Nanobody substitutions against a YkgJ family protein

The target is a YkgJ family cysteine cluster protein from Burkholderiaceae, possibly one domain of it: MENAVGAIPVSIELRANASLESGKRNFAVLLQRSPWLKTLEKEALALTKENASPRSKYRKLVRLVDRVSDAISPSAACAKGCSHCCHRSVGVSAHEAELISEFTGKPIRKMERTAVPMTVAEDAPREPCPFLRNNACSIYEHRPVACRINFNISDDAFFCDPSTAPEGSRPPQMRLDALLMAYAMVFLKQPLADIRSFFSPLDSTT

The starting nanobody, numbered sequentially along its chain: DVQLVESGGGLVQPGGSLRLSCAASESIIRKYAIAWYRQGPGEQRELVAVISTSGFALYADSVKGRFTISRDNAKNMVYLLMSNLRPEDTAVYYCNRLLREPWGQGTQVTVSS

Modelled complex:
């Protein structure tokens, strides 16, 4: 206890370095196996320029995101049933909230009408996502884009867990800016907020 | 943890020009798409322009043809050149990694005769 160096023990620093190294290796393998990812920016940005409804563009975006996610999954620490990100901010557009409401029957909160800040925080721990049940996402196949593009590209999930990892630490993440730019342009004029702004907690009876 | 700092705002007459600057760390500039947003009095913050790490730029319709976003990776800077300014461009302008927190203090642009 007394021998810890600064705020982060040496053993944690070594683990973080190993995670960075595995992330670099896994990314290289990913590009070798899926070279089409090198054209992802062109595909995503072309989608934003189509003369089509936001609903139509969203469907195409989700298909592209899922194709990318399928390519990344074998090289990432992330797996179905992992719930660490459900305790962090989850950015949702009003359109996505409508879709989730349609699939779950859960009503959108009244304050959606009053327009909230369009930013999505990814930093501090939060109350569990309203759709987290028994440590698993109850809307997995209907997840918003934010939950489909957030990948720990390393071998080690330790830094995803806000209860055990050093505060402010993050795993090596796959950066998918092309998809994020397309998402932002599709929803340019819609409210974007944390999922908790759109949906009440589960089992709230009081 | 403040990661991006806006500067270059001021008072300008309609039809004038102004260049905003966004200073960020090398790691942020190399890794993230950077966006300029603005928030007018009593309004929601809105996306104005975004530039990818490869230099590809997209603009909101309200500023297309008048604003130019650019990056200078050697100086770790992103710029927003605003031309032919109108009173409705009056706002606090923010730069950030696209759709991420935290936000800086922003820089005020006021377009008034």
């Amino acid at each position: 206890m007394e021998n810890a160096v600064g705020a982060i023990p040496v053993s944690i620093e070594l683990r973080a370095n190993a995670s960075l190294e595995s992330g670099k290796r896994n990314f290289a393998v990913l590009l070798q196996r899926s070279p089409w990812l090198k054209t992802l920016e062109k595909e995503a940005l072309a989608l934003t320029k189509e003369n089509a409804s936001p609903r139509s563009k969203y469907r195409k975006l989700v298909r592209l995101v899922d194709r990318v996610s399928d390519a990344i999954s074998p090289s990432a620490a992330c797996a179905k049933g992992c719930s660490h990100c459900c305790h962090r901010s989850v950015g949702v557009s009003a359109h996505e909230a409508e879709l989730i409401s349609e699939f779950t029957g859960k009503p959108i909160r009244k304050m959606e009408r009053t327009a909230v800040p369009m930013t999505v925080a990814e930093d501090a721990p939060r109350e569990p996502c309203p759709f987290l049940r028994n440590n698993a996402c109850s809307i997995y196949e209907h997840r918003p884009v934010a939950c489909r593009i957030n990948f720990n590209i390393s071998d080690d999930a330790f830094f995803c867990d806000p209860s055990t990892a050093p505060e402010g630490s993050r795993p090596p993440q796959m950066r998918l800016d092309a998809l994020l730019m397309a998402y932002a342009m599709v929803f340019l004029k819609q409210p974007l907020a944390d999922i908790r702004s759109f949906f009440s907690p589960l089992d709230s009876t009081t | 943890d403040v990661q991006l700092v806006e500067s270059g705002g001021g008072l300008v007459q309609p039809g004038g020009s102004l260049r905003l600057s966004c200073a960020a760390s090398e790691s942020i500039i190399r890794k993230y798409a950077i966006a300029w947003y603005r928030q007018g009095p009593g309004e929601q913050r809105e996306l104005v322009a975004v530039i990818s790490t490869s230099g590809f730029a997209l603009y909101a319709d309200s500023v297309k043809g008048r604003f130019t976003i650019s990056r200078d990776n050697a100086k770790n800077m992103v710029y927003l050149l605003m031309s032919n300014l109108r009173p409705e461009d009056t706002a606090v302008y923010y730069c950030n990694r696209l759709l991420r927190e935290p936000w800086g203090q922003g820089t005020q642009v006021t377009v008034s005769s």

All structures and outcomes here are model predictions, untested by experiment.

The first candidate is T53R/R97P. Binder Thr53 in CDR2 grazes target Asp177, while Arg97 in CDR3 makes no steady contact. On evaluation, this binder is predicted to bind more strongly than the starting sequence. Arg53 forms a salt bridge and a backbone hydrogen bond with Asp177, and hydrogen-bonds to the backbone of target Arg175; Pro97 stays out of contact. Binder Glu46 gains a salt bridge to target Lys189, while binder Arg100 loses one to target Glu122. The new bonds may help, but neither substitution is isolated. This becomes the parent sequence.

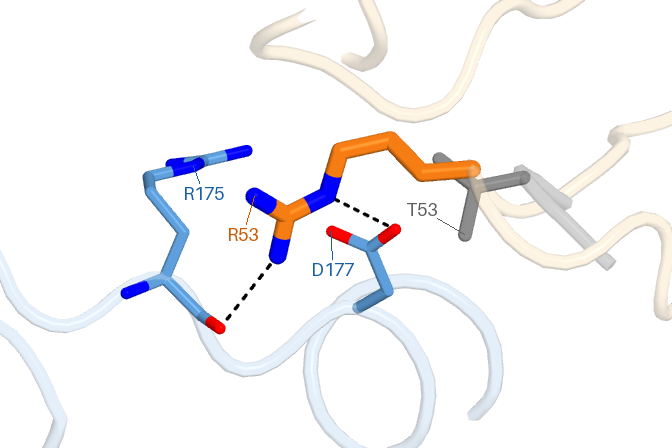
T53R beside target Arg175 and Asp177, with the old side chain gray, the new one orange and target residues blue. Here and below, any dashes link polar atoms that lie close in one sampled model; the text counts only contacts that most of the models share.

Next is F56L/L58F, in CDR2. Binder Phe56 rests on target Glu41, Leu45 and Met181, and Leu58 on Leu45, Met181 and Met185. With this exchange, the modelled binder holds the target much less firmly. Phe58 keeps its position's partners, but Leu56 retains only Glu41, the pose shifts, and contacts with target Asp177 are lost. This greasy patch probably depends on side-chain shape as well as hydrophobicity.

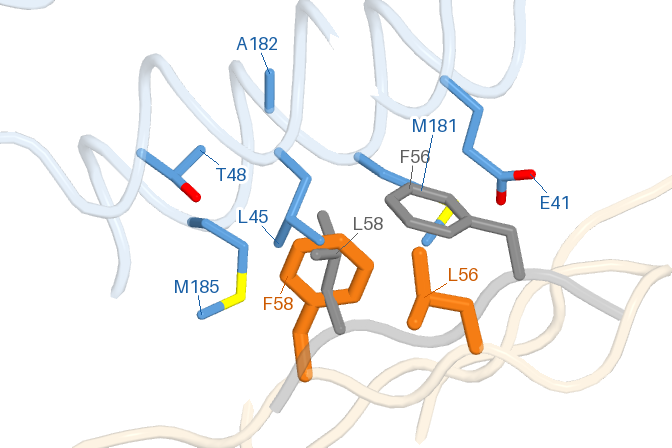
F56L/L58F with target Glu41, Leu45, Met181 and Met185.

In A57L/L99M, binder Ala57 in CDR2 brushes target Met181, and Leu99 in CDR3 lies against target Leu180 and Tyr183. What the pair produces is far weaker predicted binding. No reliable complex emerges, so contacts cannot show which substitution is responsible.

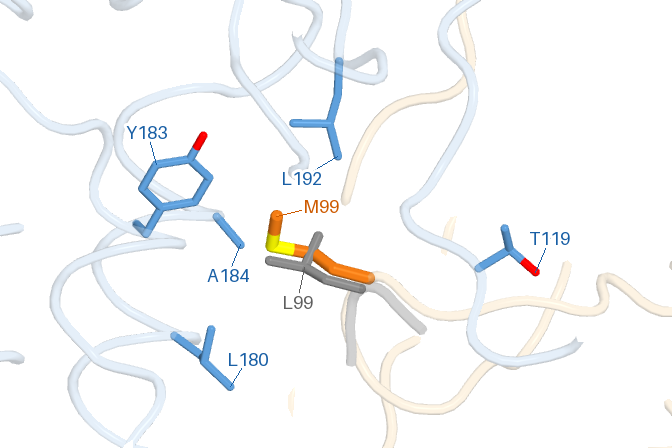
L99M near target Leu180, Tyr183 and Ala184.

Y32W/R53M replaces binder Tyr32, a CDR1 residue resting on target Arg175, and Arg53, which bonds to Arg175 and Asp177. If these are introduced, the predicted verdict is a large impairment. Both new side chains only skim the target, and binder Ser52 loses its contact with Asp177. Weakened contact across this polar patch may be the cause, though the bulkier Trp32 cannot be separated from Met53.

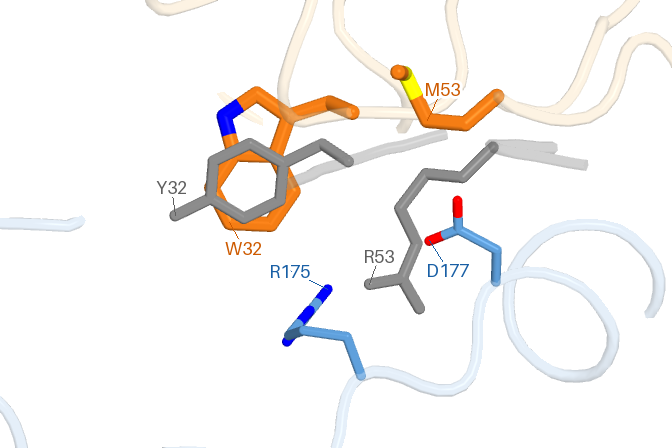
Y32W/R53M beside target Arg175 and Asp177.

A33G removes the CDR1 methyl group that sits against target Asp177 and Met181. This binder is computed to bind far more weakly than the parent sequence, and it cannot be placed with confidence. Glycine probably leaves a gap and makes the backbone more flexible.

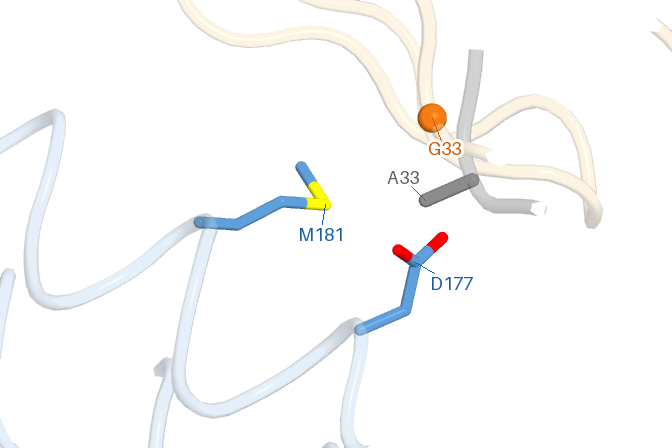
A33G next to target Asp177 and Met181.

I51F changes a CDR2 residue that only lightly meets target Met181. With it, the binder is expected to hold the target much less firmly. Phe51 makes no steady contact. So small a contact change does not explain the result; the ring may disturb the packing that supports CDR2.

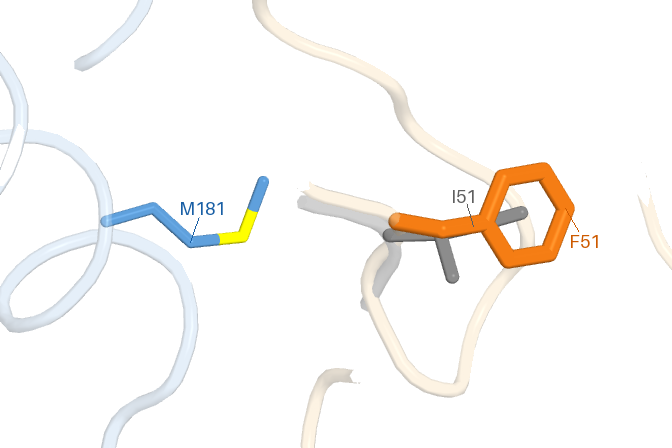
I51F near target Met181.

A33P/L99Y alters binder Ala33, against target Asp177 and Met181, and Leu99, against target Leu180 and Tyr183. The pair produces tighter predicted binding. Pro33 keeps both contacts. Tyr99 keeps those of leucine, adds target Ala184 and Leu192, and forms a backbone-to-backbone hydrogen bond with target Val120. Binder Arg45 also reaches target Val116. The ring plausibly covers more hydrophobic surface while proline stiffens CDR1, but their shares are unknown. Both substitutions join the parent sequence.

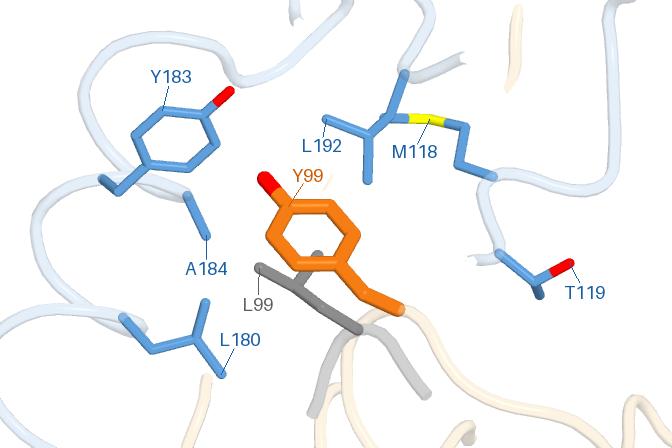
L99Y among target Leu180, Tyr183, Ala184 and Leu192.

R100K changes a CDR3 residue in faint contact with target Thr119, Val120 and Glu122. If it is introduced, the predicted verdict is essentially no change. Lys100 still brushes Thr119 and Val120, and such a loose contact apparently accepts either positive side chain. The parent sequence keeps Arg100.

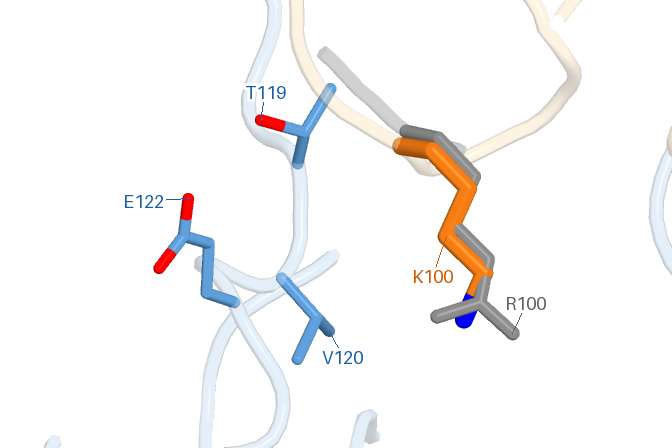
R100K beside target Thr119, Val120 and Glu122.

In F56I/L98Y, binder Phe56 lies on target Glu41, Leu45 and Met181, and Leu98 in CDR3 on target Leu180, Met181 and Ala184. This candidate is predicted to bind much more weakly than the parent sequence, with no dependable pose. Isoleucine may cover less surface than the ring, or Tyr98 may crowd the target helix.

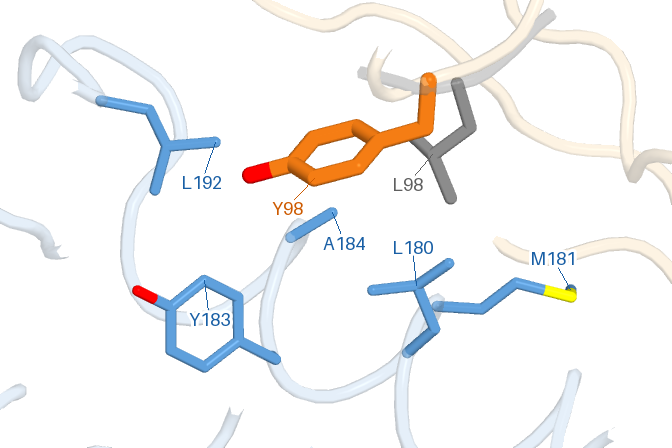
L98Y overlaid on the parent's pose, near target Leu180, Met181 and Ala184.

P33Y/E101T replaces binder Pro33, against target Asp177 and Met181, and Glu101 in CDR3, which touches and hydrogen-bonds to target Thr119. With both, the modelled binder holds the target far less firmly, and its placement is uncertain. Tyrosine may be too large for a spot that accommodates alanine and proline, although the substitution at 101 could also contribute.

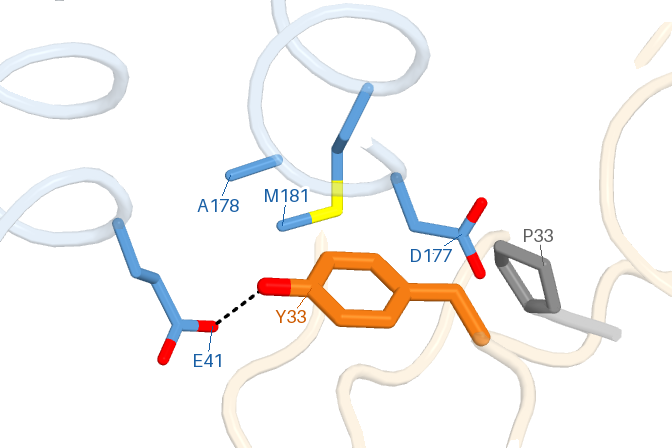
P33Y near target Asp177, Ala178 and Met181.

R53Y replaces the binder arginine that forms a salt bridge with target Asp177 but also presses close to the like-charged target Arg175. What it produces is tighter predicted binding. Tyr53 only grazes those two residues, and the pose shifts. Binder Arg100 now rests on target Met118, and Glu101 forms a backbone-to-backbone hydrogen bond with it. Binder Arg45, Leu47 and Leu98 lose contacts with target Val116, Met185 and Met181, respectively. The salt bridge is therefore dispensable. Relief of charge repulsion and a better seat for CDR3 may explain the gain, though the result with Y32W/R53M cautions that removing the charge is no guarantee. Tyr53 enters the parent sequence.

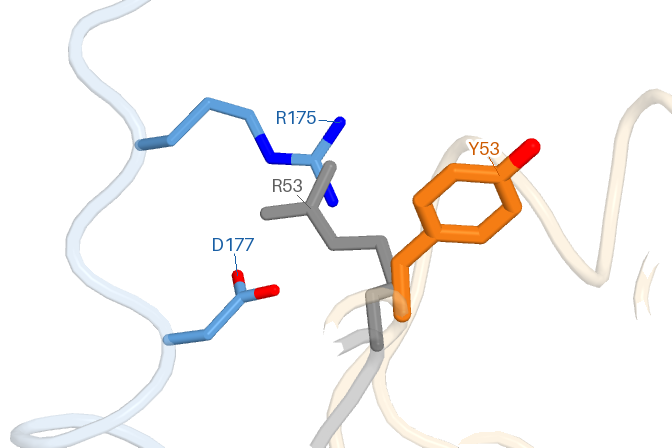
R53Y beside target Arg175 and Asp177.

I51S/S52T changes two CDR2 neighbors: Ile51 skims target Met181, and Ser52 fits against target Asp177 and Met181. If they are introduced, the computed verdict is severe impairment, without a trustworthy complex. Serine may remove hydrophobic support from the loop, or the extra methyl of threonine may crowd the interface.

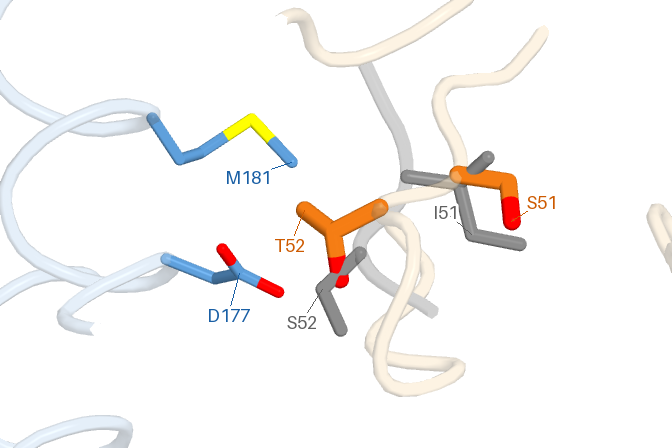
I51S/S52T near target Asp177 and Met181.

S52F/P102M replaces binder Ser52, against target Asp177 and Met181, and Pro102 in CDR3, which brushes target Val120. This binder is predicted to bind far more weakly than the parent sequence, and no convincing pose appears. A ring may not fit in serine's space, and losing proline could loosen CDR3.

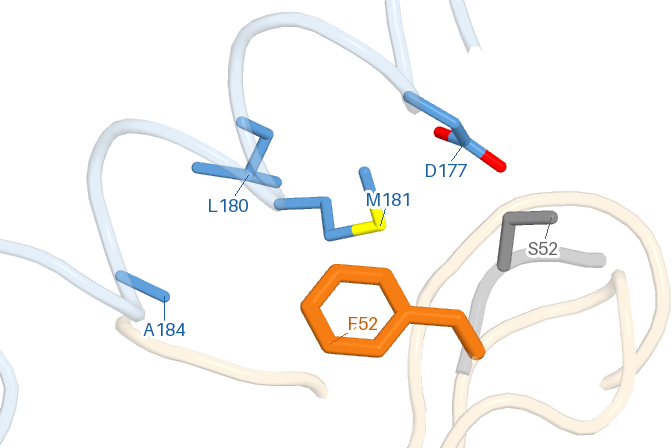
S52F near target Asp177, Leu180, Met181 and Ala184.

S52W/L58K changes the same binder serine together with Leu58, which lies on target Leu45, Met181 and Met185. With these, the binder is expected to hold the target much less firmly, and the complex is poorly defined. Either bulk at 52 or a charge on the hydrophobic patch could account for this.

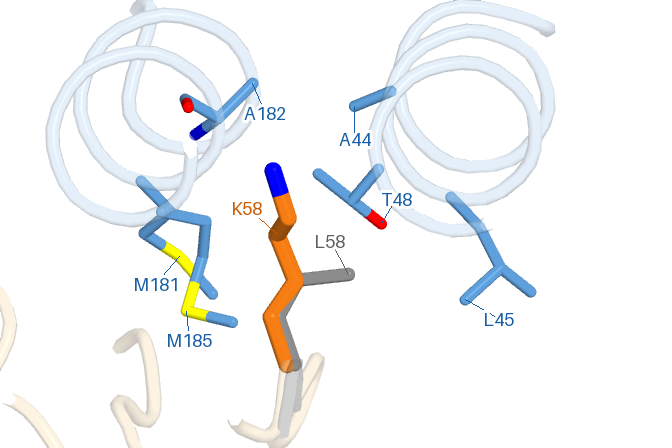
L58K overlaid on the parent's pose, near target Leu45, Met181 and Met185.

In Y32V/L58F, binder Tyr32 now lightly meets target Thr119 and Val120, while Leu58 sits on target Leu45, Met181 and Met185. The pair produces far weaker predicted binding, with no credible placement. Both candidates containing Phe58 fare poorly, suggesting that a ring fits badly there, but each carries another substitution.

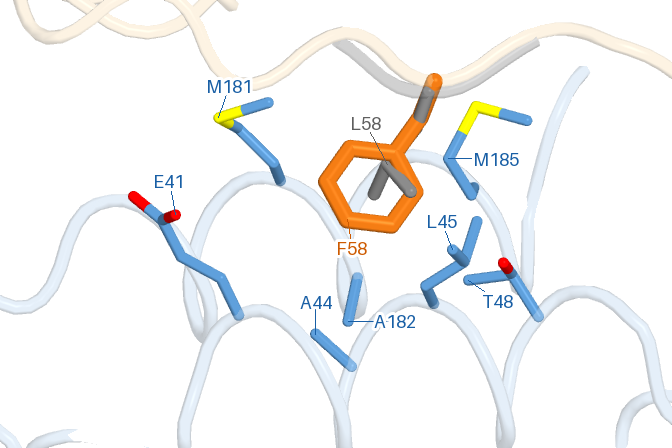
L58F overlaid on the parent's pose, among target Leu45, Met181 and Met185.

The best design carries A33P/T53Y/R97P/L99Y and is predicted to bind far more strongly than the start, with a confidently modelled interface: DVQLVESGGGLVQPGGSLRLSCAASESIIRKYPIAWYRQGPGEQRELVAVISYSGFALYADSVKGRFTISRDNAKNMVYLLMSNLRPEDTAVYYCNPLYREPWGQGTQVTVSS

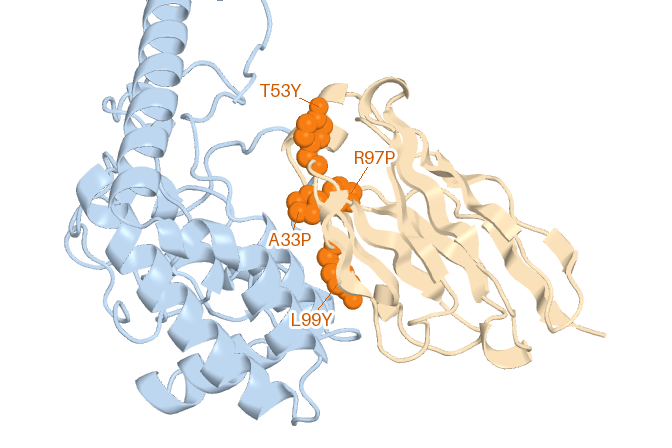
The whole final complex, with the target pale blue, the binder pale orange and side chains that differ from the start as orange spheres.

The predictions favor close hydrophobic cover of the target's helical patch at Leu45, Met181 and Met185, supplied by binder Val50, Phe56 and Leu58. Framework Leu47 and Ala60 extend this to target Leu188. Against target Asp177 and Met181, compact side chains are preferred: proline or alanine at binder 33 and serine at 52. At 53, beside target Arg175, tyrosine is favored over arginine.

In CDR3, the predictions favor Tyr99, which ends up against target Pro191 and Leu192, along with Pro97, though each arrives with another substitution. The target loop from Pro117 to Val120 is held by packing and by the backbone hydrogen bonds of binder Glu101, while position 100 accepts arginine or lysine.

The clearest substitutions to avoid are glycine at 33 and phenylalanine at 51, each tested alone. Paired substitutions also argue, less directly, against a large ring at 33, enlarging Ser52, and replacing Tyr32, Phe56 or Leu58.